# Fitting an antibody to an acidic, partly nonpolar surface

How does a binder cover a surface where carboxylates lie beside nonpolar side chains? Acidic groups give up their water reluctantly and need charged or hydrogen-bonding partners in exchange, while their nonpolar neighbours call for a close fit. A mostly helical site on a DUF3791 domain-containing protein poses both problems.

Target sequence: MSERQISIADMQCWIFRMAQTKWKMSPKECAELFKKYDILGFIDECYELLHVSSYACALEDVEEILKANGVNVCKS

Starting antibody Fv: VH: EVQLQQSGPELVKPGASVKISCKTSGYNYLNRFMYWVKQSLGKSLEWIGGNLLYRGEATYKQFFKGKATLTVDKSSSTAYMELRSLTSEDSAVYYCARTSKGTSKSFLFWGQGTSVTVSS VL: DIVMTQSQKFMSTSVGDRVSVTCKSSQNVDDVLAWYQQKPGQSPKALIYSASNRFSGVPDHFTGSGSGTDFTLTISNVQSADLAEYFCQQSYSLPYTFGGGTKLEIK

Structure prediction before any mutation:
């Protein structure tokens, strides 16, 4: 893997783990949600814009995407 | 199915500006980029840049910084590219394009193209 | 910027032939390479993503292969409808770049 691909994968992994923790989801539930809305693809496509801010800000972008699709992950 | 509809042809004078629109219909996927591509007559395709439709943030190929400005109107699902200080070198067909889910940044959806002709 | 080179500007072929369009990148792009078909007066049409995967609805006589820096689009049993210009494109790193194109003509 290239340095760029390693960096993208690193961000994808960190955002996934941060999401699990913040949303209190099992790895399976979170993975299914990320797959349904192509969150890993979003991070990959937008990496150059996302990584210049904190990963907490990037997670907020993910939450806004989910909210725009009718998914509220911060509550039951 | 996603369809991209671009504004019509432009015939303009050197030094002028033009603003090309690209409206998405069908599936509305606002969390992705709208990309823009230039094709001069008889030549290859050149990636200009893209903007994130959700937030309107843009990235540009270095050459096009200062030439192109990419914006978005989320309420109408319309992306715009403004080209400024036009010269004959800007004469081309300009395409908007988008990726599909799961296809690794490959452009599945293309607009019909907007011809811009810069003549004195 | 990553330069994508299609060394063959023109290729002549006959219906029923097998033809290979080549594309070289100036740097490693892994398999993050797409192929497009463009007929006169039309927008490009996506054929291949990730070097070897056909988009839905693309005929199976289009085959993509390669990785790293050397890529090939193979068109087996060429049909008159395949007469077009073909472009490769890397989306491995910004700015994304296209090859110069290969025009496929009937001899």
């Amino acid at each position: 893997m290239s340095e760029r691909q390693i960096s993208i994968a690193d961000m994808q992994c960190w955002i996934f783990r941060m999401a699990q923790t913040k949303w209190k989801m099992s790895p399976k539930e979170c993975a299914e949600l990320f797959k349904k809305y192509d969150i890993l693809g979003f991070i990959d496509e937008c990496y150059e814009l996302l990584h210049v801010s904190s990963y907490a800000c990037a997670l907020e972008d993910v939450e806004e995407i989910l909210k725009a699709n009718g998914v509220n992950v911060c509550k039951s | 199915e996603v369809q991209l509809q671009q504004s019509g042809p432009e015939l303009v004078k050197p030094g002028a500006s033009v603003k090309i629109s690209c409206k998405t219909s069908g599936y509305n996927y606002l969390n992705r980029f709208m990309y823009w591509v230039k094709q001069s007559l008889g030549k290859s395709l050149e990636w200009i840049g893209g903007n994130l439709l959700y937030r309107g943030e843009a990235t540009y190929k270095q050459f096009f910084k200062g030439k192109a400005t990419l914006t978005v109107d989320k309420s109408s699902s319309t992306a715009y590219m403004e080209l400024r200080s036009l010269t004959s070198e800007d004469s081309a067909v300009y395409y908007c394009a988008r990726t599909s889910k799961g296809t690794s940044k490959s452009f599945l959806f293309w607009g019909q193209g907007t011809s811009v002709t810069v003549s004195s | 910027d990553i330069v994508m080179t299609q060394s063959q500007k023109f290729m002549s072929t006959s219906v029923g032939d097998r033809v290979s369009v080549t594309c070289k990148s100036s740097q490693n792009v892994d398999d993050v390479l797409a192929w497009y078909q463009q007929k006169p007066g039309q927008s490009p049409k996506a054929l291949i993503y990730s070097a070897s995967n056909r988009f839905s609805g693309v005929p199976d006589h289009f085959t993509g292969s390669g990785s790293g820096t050397d890529f090939t689009l193979t068109i087996s049993n060429v049909q008159s409808a395949d007469l077009a210009e073909y472009f490769c494109q890397q989306s491995y790193s910004l700015p994304y770049t296209f090859g110069g194109g290969t025009k496929l003509e009937i001899k």

Every structure and binding effect here comes from computation, not measurement. Antibody residues are marked HC (heavy chain) or LC (light chain) and numbered sequentially along each chain; unmarked residues belong to the target. Each variant is compared with the parent sequence, the best design so far, and its mutations are kept only if it improves on that parent.

## The heavy-chain loops and their neighbours

HC Tyr54, in CDR-H2, rests against Glu64. What is the expected affinity change for HC p.Tyr54Trp? None to speak of. The larger ring lies against Phe42 and Asp61 instead, apparently trading one contact for others of similar worth.

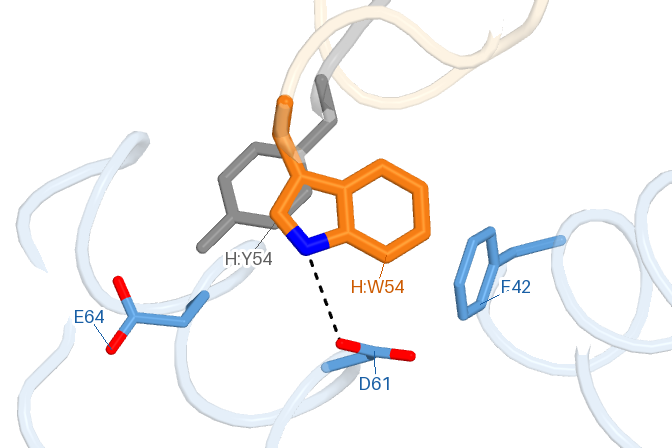
HC p.Tyr54Trp near Phe42, Asp61 and Glu64, with the old side chain gray, the new one orange and target residues blue. These views use one predicted model apiece and draw its polar contacts as dashes; a bond that most other predictions lack is treated as absent in the text.

HC p.Thr99Asn/p.Lys105Tyr alters CDR-H3, where HC Thr99 grazes Glu45 and HC Lys105 lies against Asp44 and Glu45, forming a salt bridge with Asp44. Does this variant gain or lose predicted affinity? It loses affinity, and no reliable pose emerges. Removing a positive charge beside two acids is a plausible cause, but either mutation could be responsible.

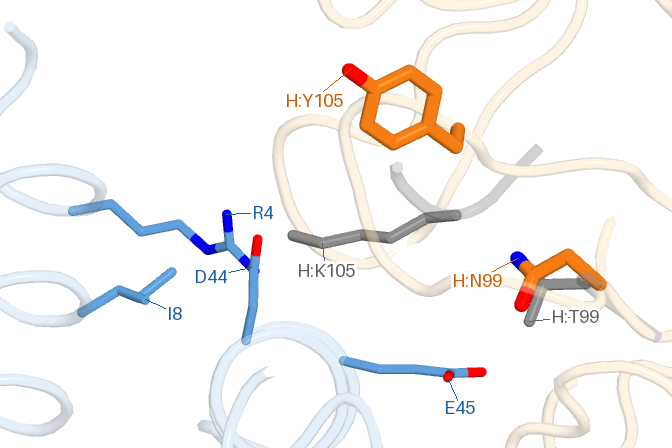
HC p.Thr99Asn/p.Lys105Tyr laid onto the parent's pose, near Arg4, Ile8, Asp44 and Glu45.

HC Leu52 touches Phe42, while LC Tyr92 hydrogen-bonds to Ser2 and, through its backbone, to Arg4. True or false: HC p.Leu52Ile/LC p.Tyr92Ser is predicted to bind less tightly than the parent sequence? False; binding is roughly equal. HC Ile52 meets Cys46 instead, and LC Ser92 loses Ser2 but keeps the backbone bond, which needs no aromatic ring.

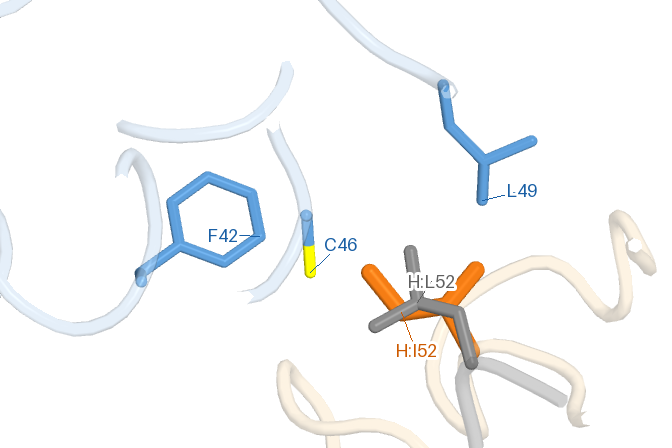
HC p.Leu52Ile with Phe42, Cys46 and Leu49.

HC Tyr29 only brushes Tyr37 and Asp38, and HC Glu57 leans on Leu49. How should computed affinity respond to HC p.Tyr29Phe/p.Glu57Asp? Hardly at all. HC Phe29 makes no lasting contact, and the shorter HC Asp57 still reaches Leu49, so little seems to be given up.

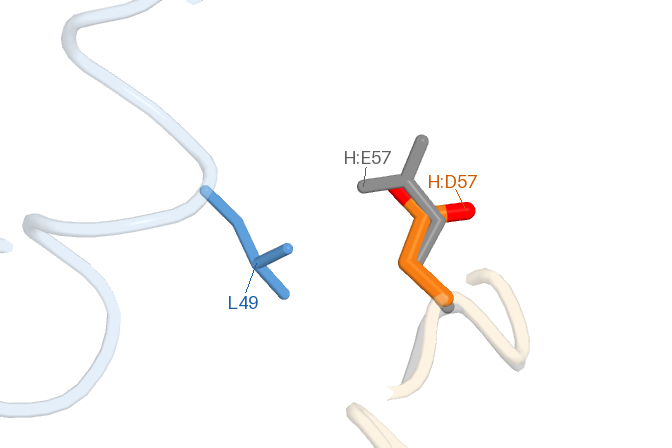
HC p.Glu57Asp beside Leu49.

## CDR-H3 and the acids around Asp44

HC Thr103 has no stable target contact, while HC Lys105 pairs with Asp44 near the like charge of Arg4. Does HC p.Thr103Ile/p.Lys105Arg gain or lose modelled affinity? It gains a great deal and becomes the parent sequence. HC Arg105 keeps the salt bridge and hydrogen-bonds to the Asp44 backbone, and HC Ser104 settles against Gly41, Asp44 and Glu45. HC Ile103 makes no steady contact, which points toward arginine, although this pair alone cannot assign the credit.

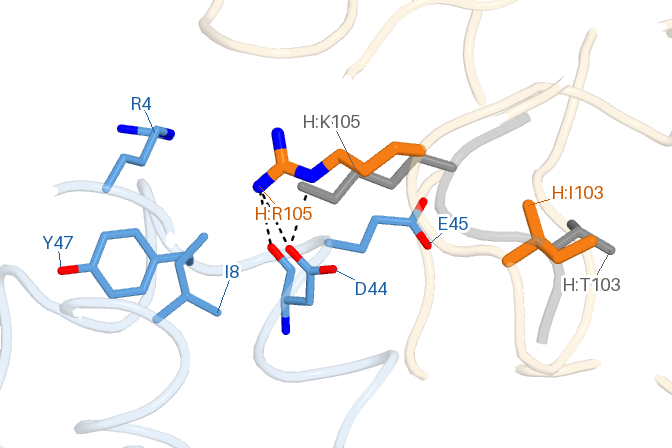
HC p.Thr103Ile/p.Lys105Arg with Arg4, Ile8, Asp44, Glu45 and Tyr47.

HC Arg105 now holds Asp44 by side chain and backbone, still close to Arg4. True or false: HC p.Arg105Leu is expected to bind less tightly? True, by a wide margin. Leucine scarcely reaches Asp44, and HC Thr99 and HC Ser104 lose packing on Glu45 and Gly41, respectively. Relief from repulsion by Arg4 apparently cannot repay these losses.

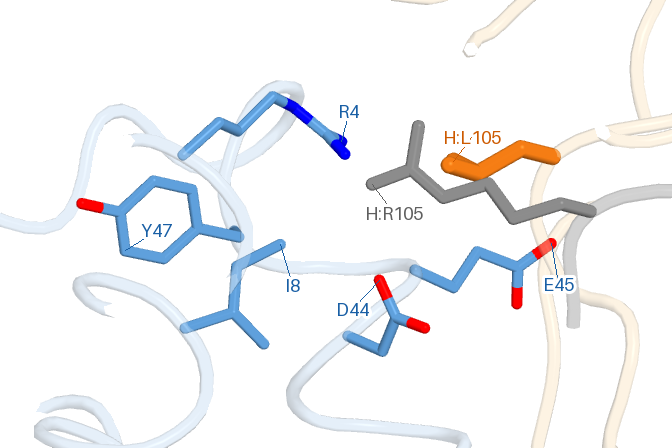
HC p.Arg105Leu with Arg4, Ile8, Asp44, Glu45 and Tyr47.

The backbone of HC Gly102 hydrogen-bonds to Asp38. What is the expected affinity change for HC p.Gly102Lys? A decrease. Lysine only grazes Asp38, the backbone bond disappears, and HC Ser104 no longer packs against Asp44. Glycine probably permits a loop shape that a nearby positive charge cannot replace.

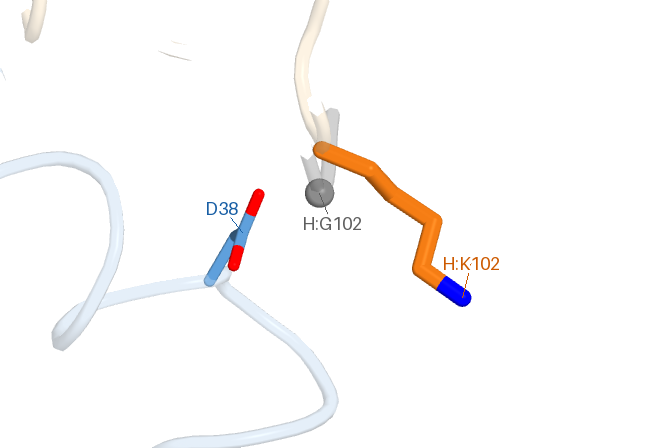
HC p.Gly102Lys beside Asp38.

HC p.Arg105Lys restores the original residue opposite Asp44 while keeping HC Ile103. Is predicted affinity gained or lost? Much is lost. Lysine makes both the salt bridge and the bond to the Asp44 backbone, though HC Ser104 leaves Gly41. Arginine itself therefore matters. The contacts do not fully explain why; its broad, flat guanidinium may seat the loop better.

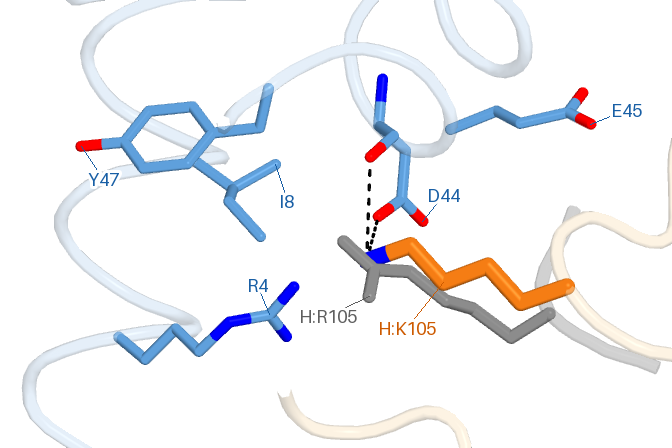
HC p.Arg105Lys with Arg4, Ile8, Asp44, Glu45 and Tyr47.

## Around CDR-H1 and CDR-L1

HC Asn31 lies against Phe42 and Ile65, and HC Tyr35 packs against and hydrogen-bonds to Glu45. True or false: HC p.Asn31Asp/p.Tyr35Leu weakens modelled binding? True, and greatly. The pose shifts: HC Asp31 retains only Ile65, HC Leu35 merely skims Leu49, and HC Phe33 and HC Thr99 lose contacts with Glu45. Adding an acid to this acidic interface and removing a ring beside Glu45 could each contribute.

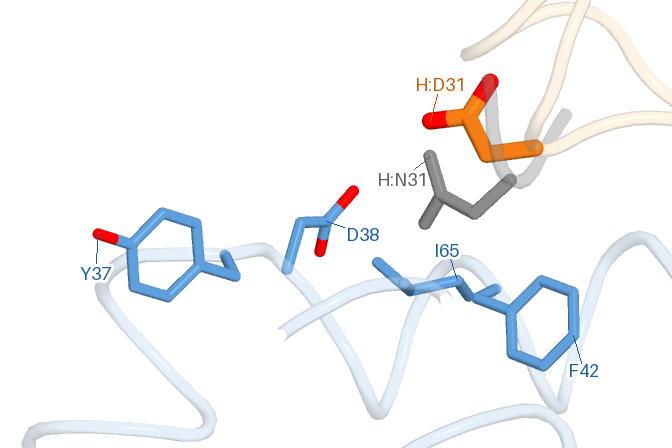
HC p.Asn31Asp with Tyr37, Asp38, Phe42 and Ile65.

LC Asp30 hydrogen-bonds to Ser2. What is the expected affinity change for LC p.Asp30Asn? A decrease. Asparagine bonds to Gln5 instead. That swap alone does not explain the loss, but a negative charge may suit this corner, which includes Arg4.

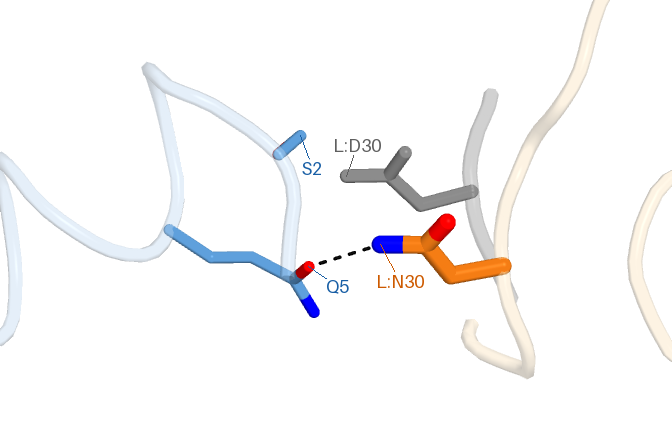
LC p.Asp30Asn with Ser2 and Gln5.

HC Tyr27 has no persistent contact in this parent. Does HC p.Tyr27Asn gain or lose computed affinity? Neither; it is about unchanged. Asparagine also stays clear of the target, and small packing gains and losses elsewhere seem to cancel.

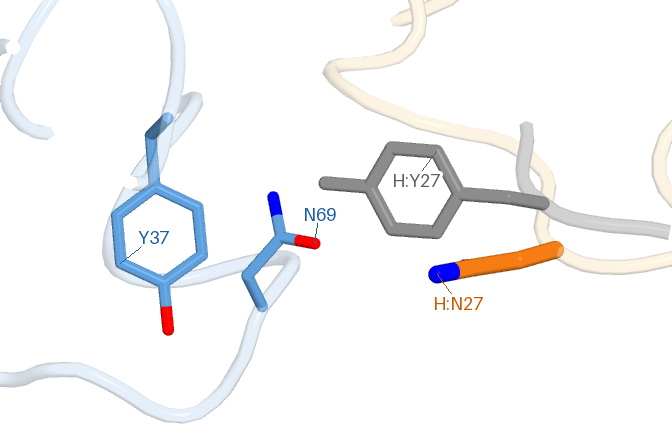
HC p.Tyr27Asn near Tyr37 and Asn69.

HC Phe33 covers Glu45, Cys46 and Leu49, while HC Thr99 now hydrogen-bonds to Glu45. True or false: HC p.Phe33Lys/p.Thr99Asp is predicted to bind less tightly? True, far less, and no dependable pose is found. The variant presumably puts a charge on a nonpolar patch and an acid beside Glu45, but the two effects cannot be separated.

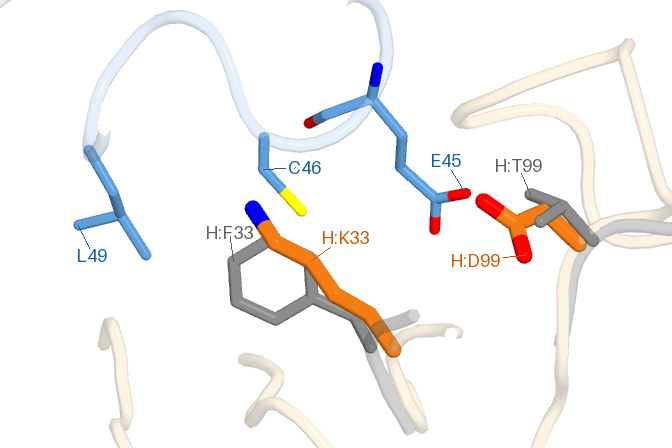
HC p.Phe33Lys/p.Thr99Asp laid onto the parent's pose, near Glu45, Cys46 and Leu49.

## Packing along the target helices

LC Leu94, in CDR-L3, rests on Glu48. What is the expected affinity change for LC p.Leu94Phe? An increase, and the mutation joins the parent sequence. LC Phe94 keeps the packing and adds a hydrogen bond to Glu48 through its backbone. The ring may fit glutamate's methylene groups better and so position the loop for that bond.

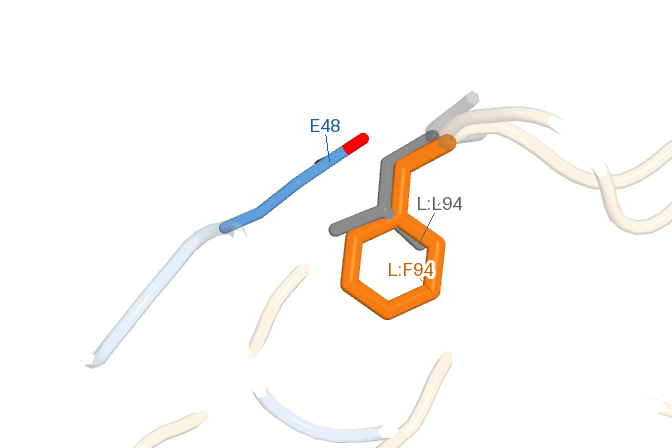
LC p.Leu94Phe against Glu48.

HC Tyr54 touches Glu64, while HC Lys101 bonds to the Lys36 backbone and lies against Asp38. Does HC p.Tyr54Ile/p.Lys101Phe gain or lose predicted affinity? It gains, and both mutations are kept. HC Ile54 nestles among Phe42, Asp61, Glu64 and Ile65, HC Phe101 covers Tyr37 and Asp38, and HC Asn31 gains a bond to the Tyr37 backbone. Broader nonpolar contact likely outweighs the lost lysine bond and some lost HC Ser104 packing, though neither mutation is tested alone.

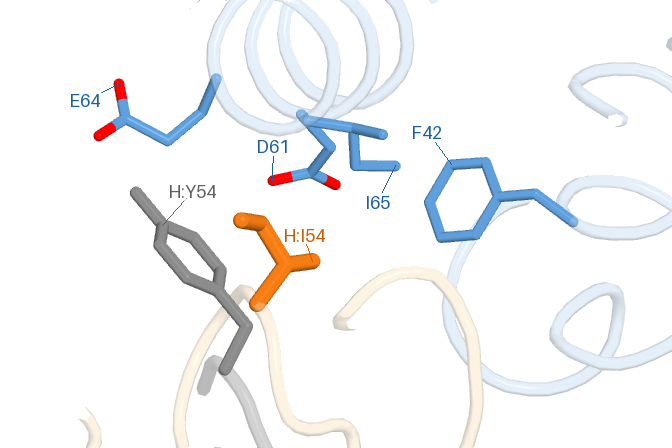
HC p.Tyr54Ile with Phe42, Asp61, Glu64 and Ile65.

In this parent, HC Phe33 touches Cys46 and Leu49. True or false: HC p.Phe33Met is expected to bind less tightly? False; it binds more tightly and becomes the parent sequence. Methionine keeps both contacts, packs against Glu45 and adds a backbone hydrogen bond to it. A flexible nonpolar chain probably follows this surface better than a rigid ring.

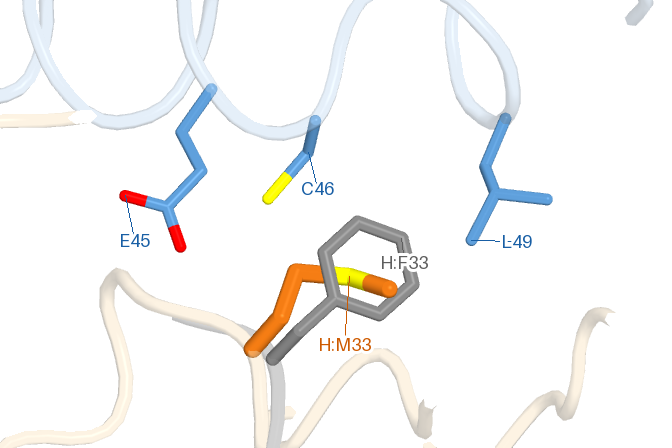
HC p.Phe33Met with Glu45, Cys46 and Leu49.

HC Tyr27 now hydrogen-bonds to Asn69, and HC Tyr35 still bonds to Glu45. What is the expected affinity change for HC p.Tyr27Phe/p.Tyr35Phe? Very little. Both hydrogen bonds vanish; HC Phe27 just brushes Asn69, but HC Phe35 still rests on Glu45. Alongside the earlier leucine variant, this suggests that the ring at HC position 35 matters more than its hydroxyl, although both variants carry a second mutation.

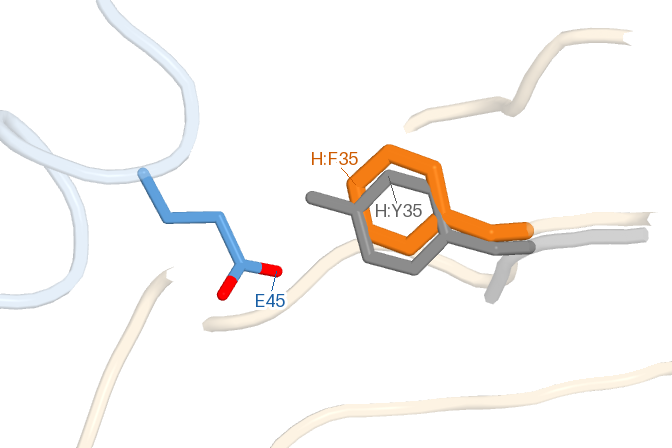
HC p.Tyr35Phe against Glu45.

## The whole interface

The best design carries HC p.Phe33Met/p.Tyr54Ile/p.Lys101Phe/p.Thr103Ile/p.Lys105Arg and LC p.Leu94Phe. It is predicted to bind far better than the starting antibody, with a confidently modelled interface.

Its sequence: VH: EVQLQQSGPELVKPGASVKISCKTSGYNYLNRMMYWVKQSLGKSLEWIGGNLLIRGEATYKQFFKGKATLTVDKSSSTAYMELRSLTSEDSAVYYCARTSFGISRSFLFWGQGTSVTVSS VL: DIVMTQSQKFMSTSVGDRVSVTCKSSQNVDDVLAWYQQKPGQSPKALIYSASNRFSGVPDHFTGSGSGTDFTLTISNVQSADLAEYFCQQSYSFPYTFGGGTKLEIK

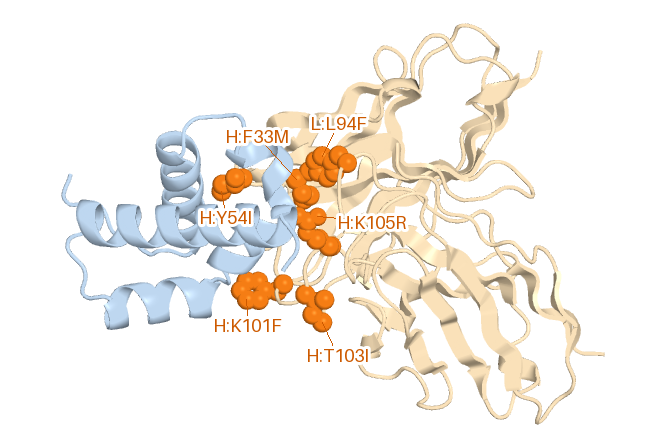
The final complex, with the target pale blue, the binder pale orange and side chains that differ from the start as orange spheres.

The predictions favor a polar core around Asp44 and Glu45. HC position 105 wants arginine specifically, while HC Thr99 and the ring at HC position 35 help enclose Glu45. HC Arg32 pairs with Asp38 and Glu45, and HC Arg55 with Asp61, though neither is varied here.

Around that core, they favor nonpolar side chains: methionine at HC position 33 over Cys46 and Leu49, phenylalanine at LC position 94 against Glu48, and, as a pair, HC Ile54 by Phe42 and Ile65 with HC Phe101 by Tyr37. HC Gly102 and LC Asp30 are best retained, whereas HC positions 27, 29, 52 and 57 and LC position 92 tolerate the substitutions tried.

They disfavor leucine or lysine at HC position 105 and lysine at HC position 102. On the weaker evidence of paired mutations, they also warn against acids at HC positions 31 and 99, a charge at HC position 33, and losing the ring at HC position 35. An acidic target does not reward every positive charge; the side chain must also fit.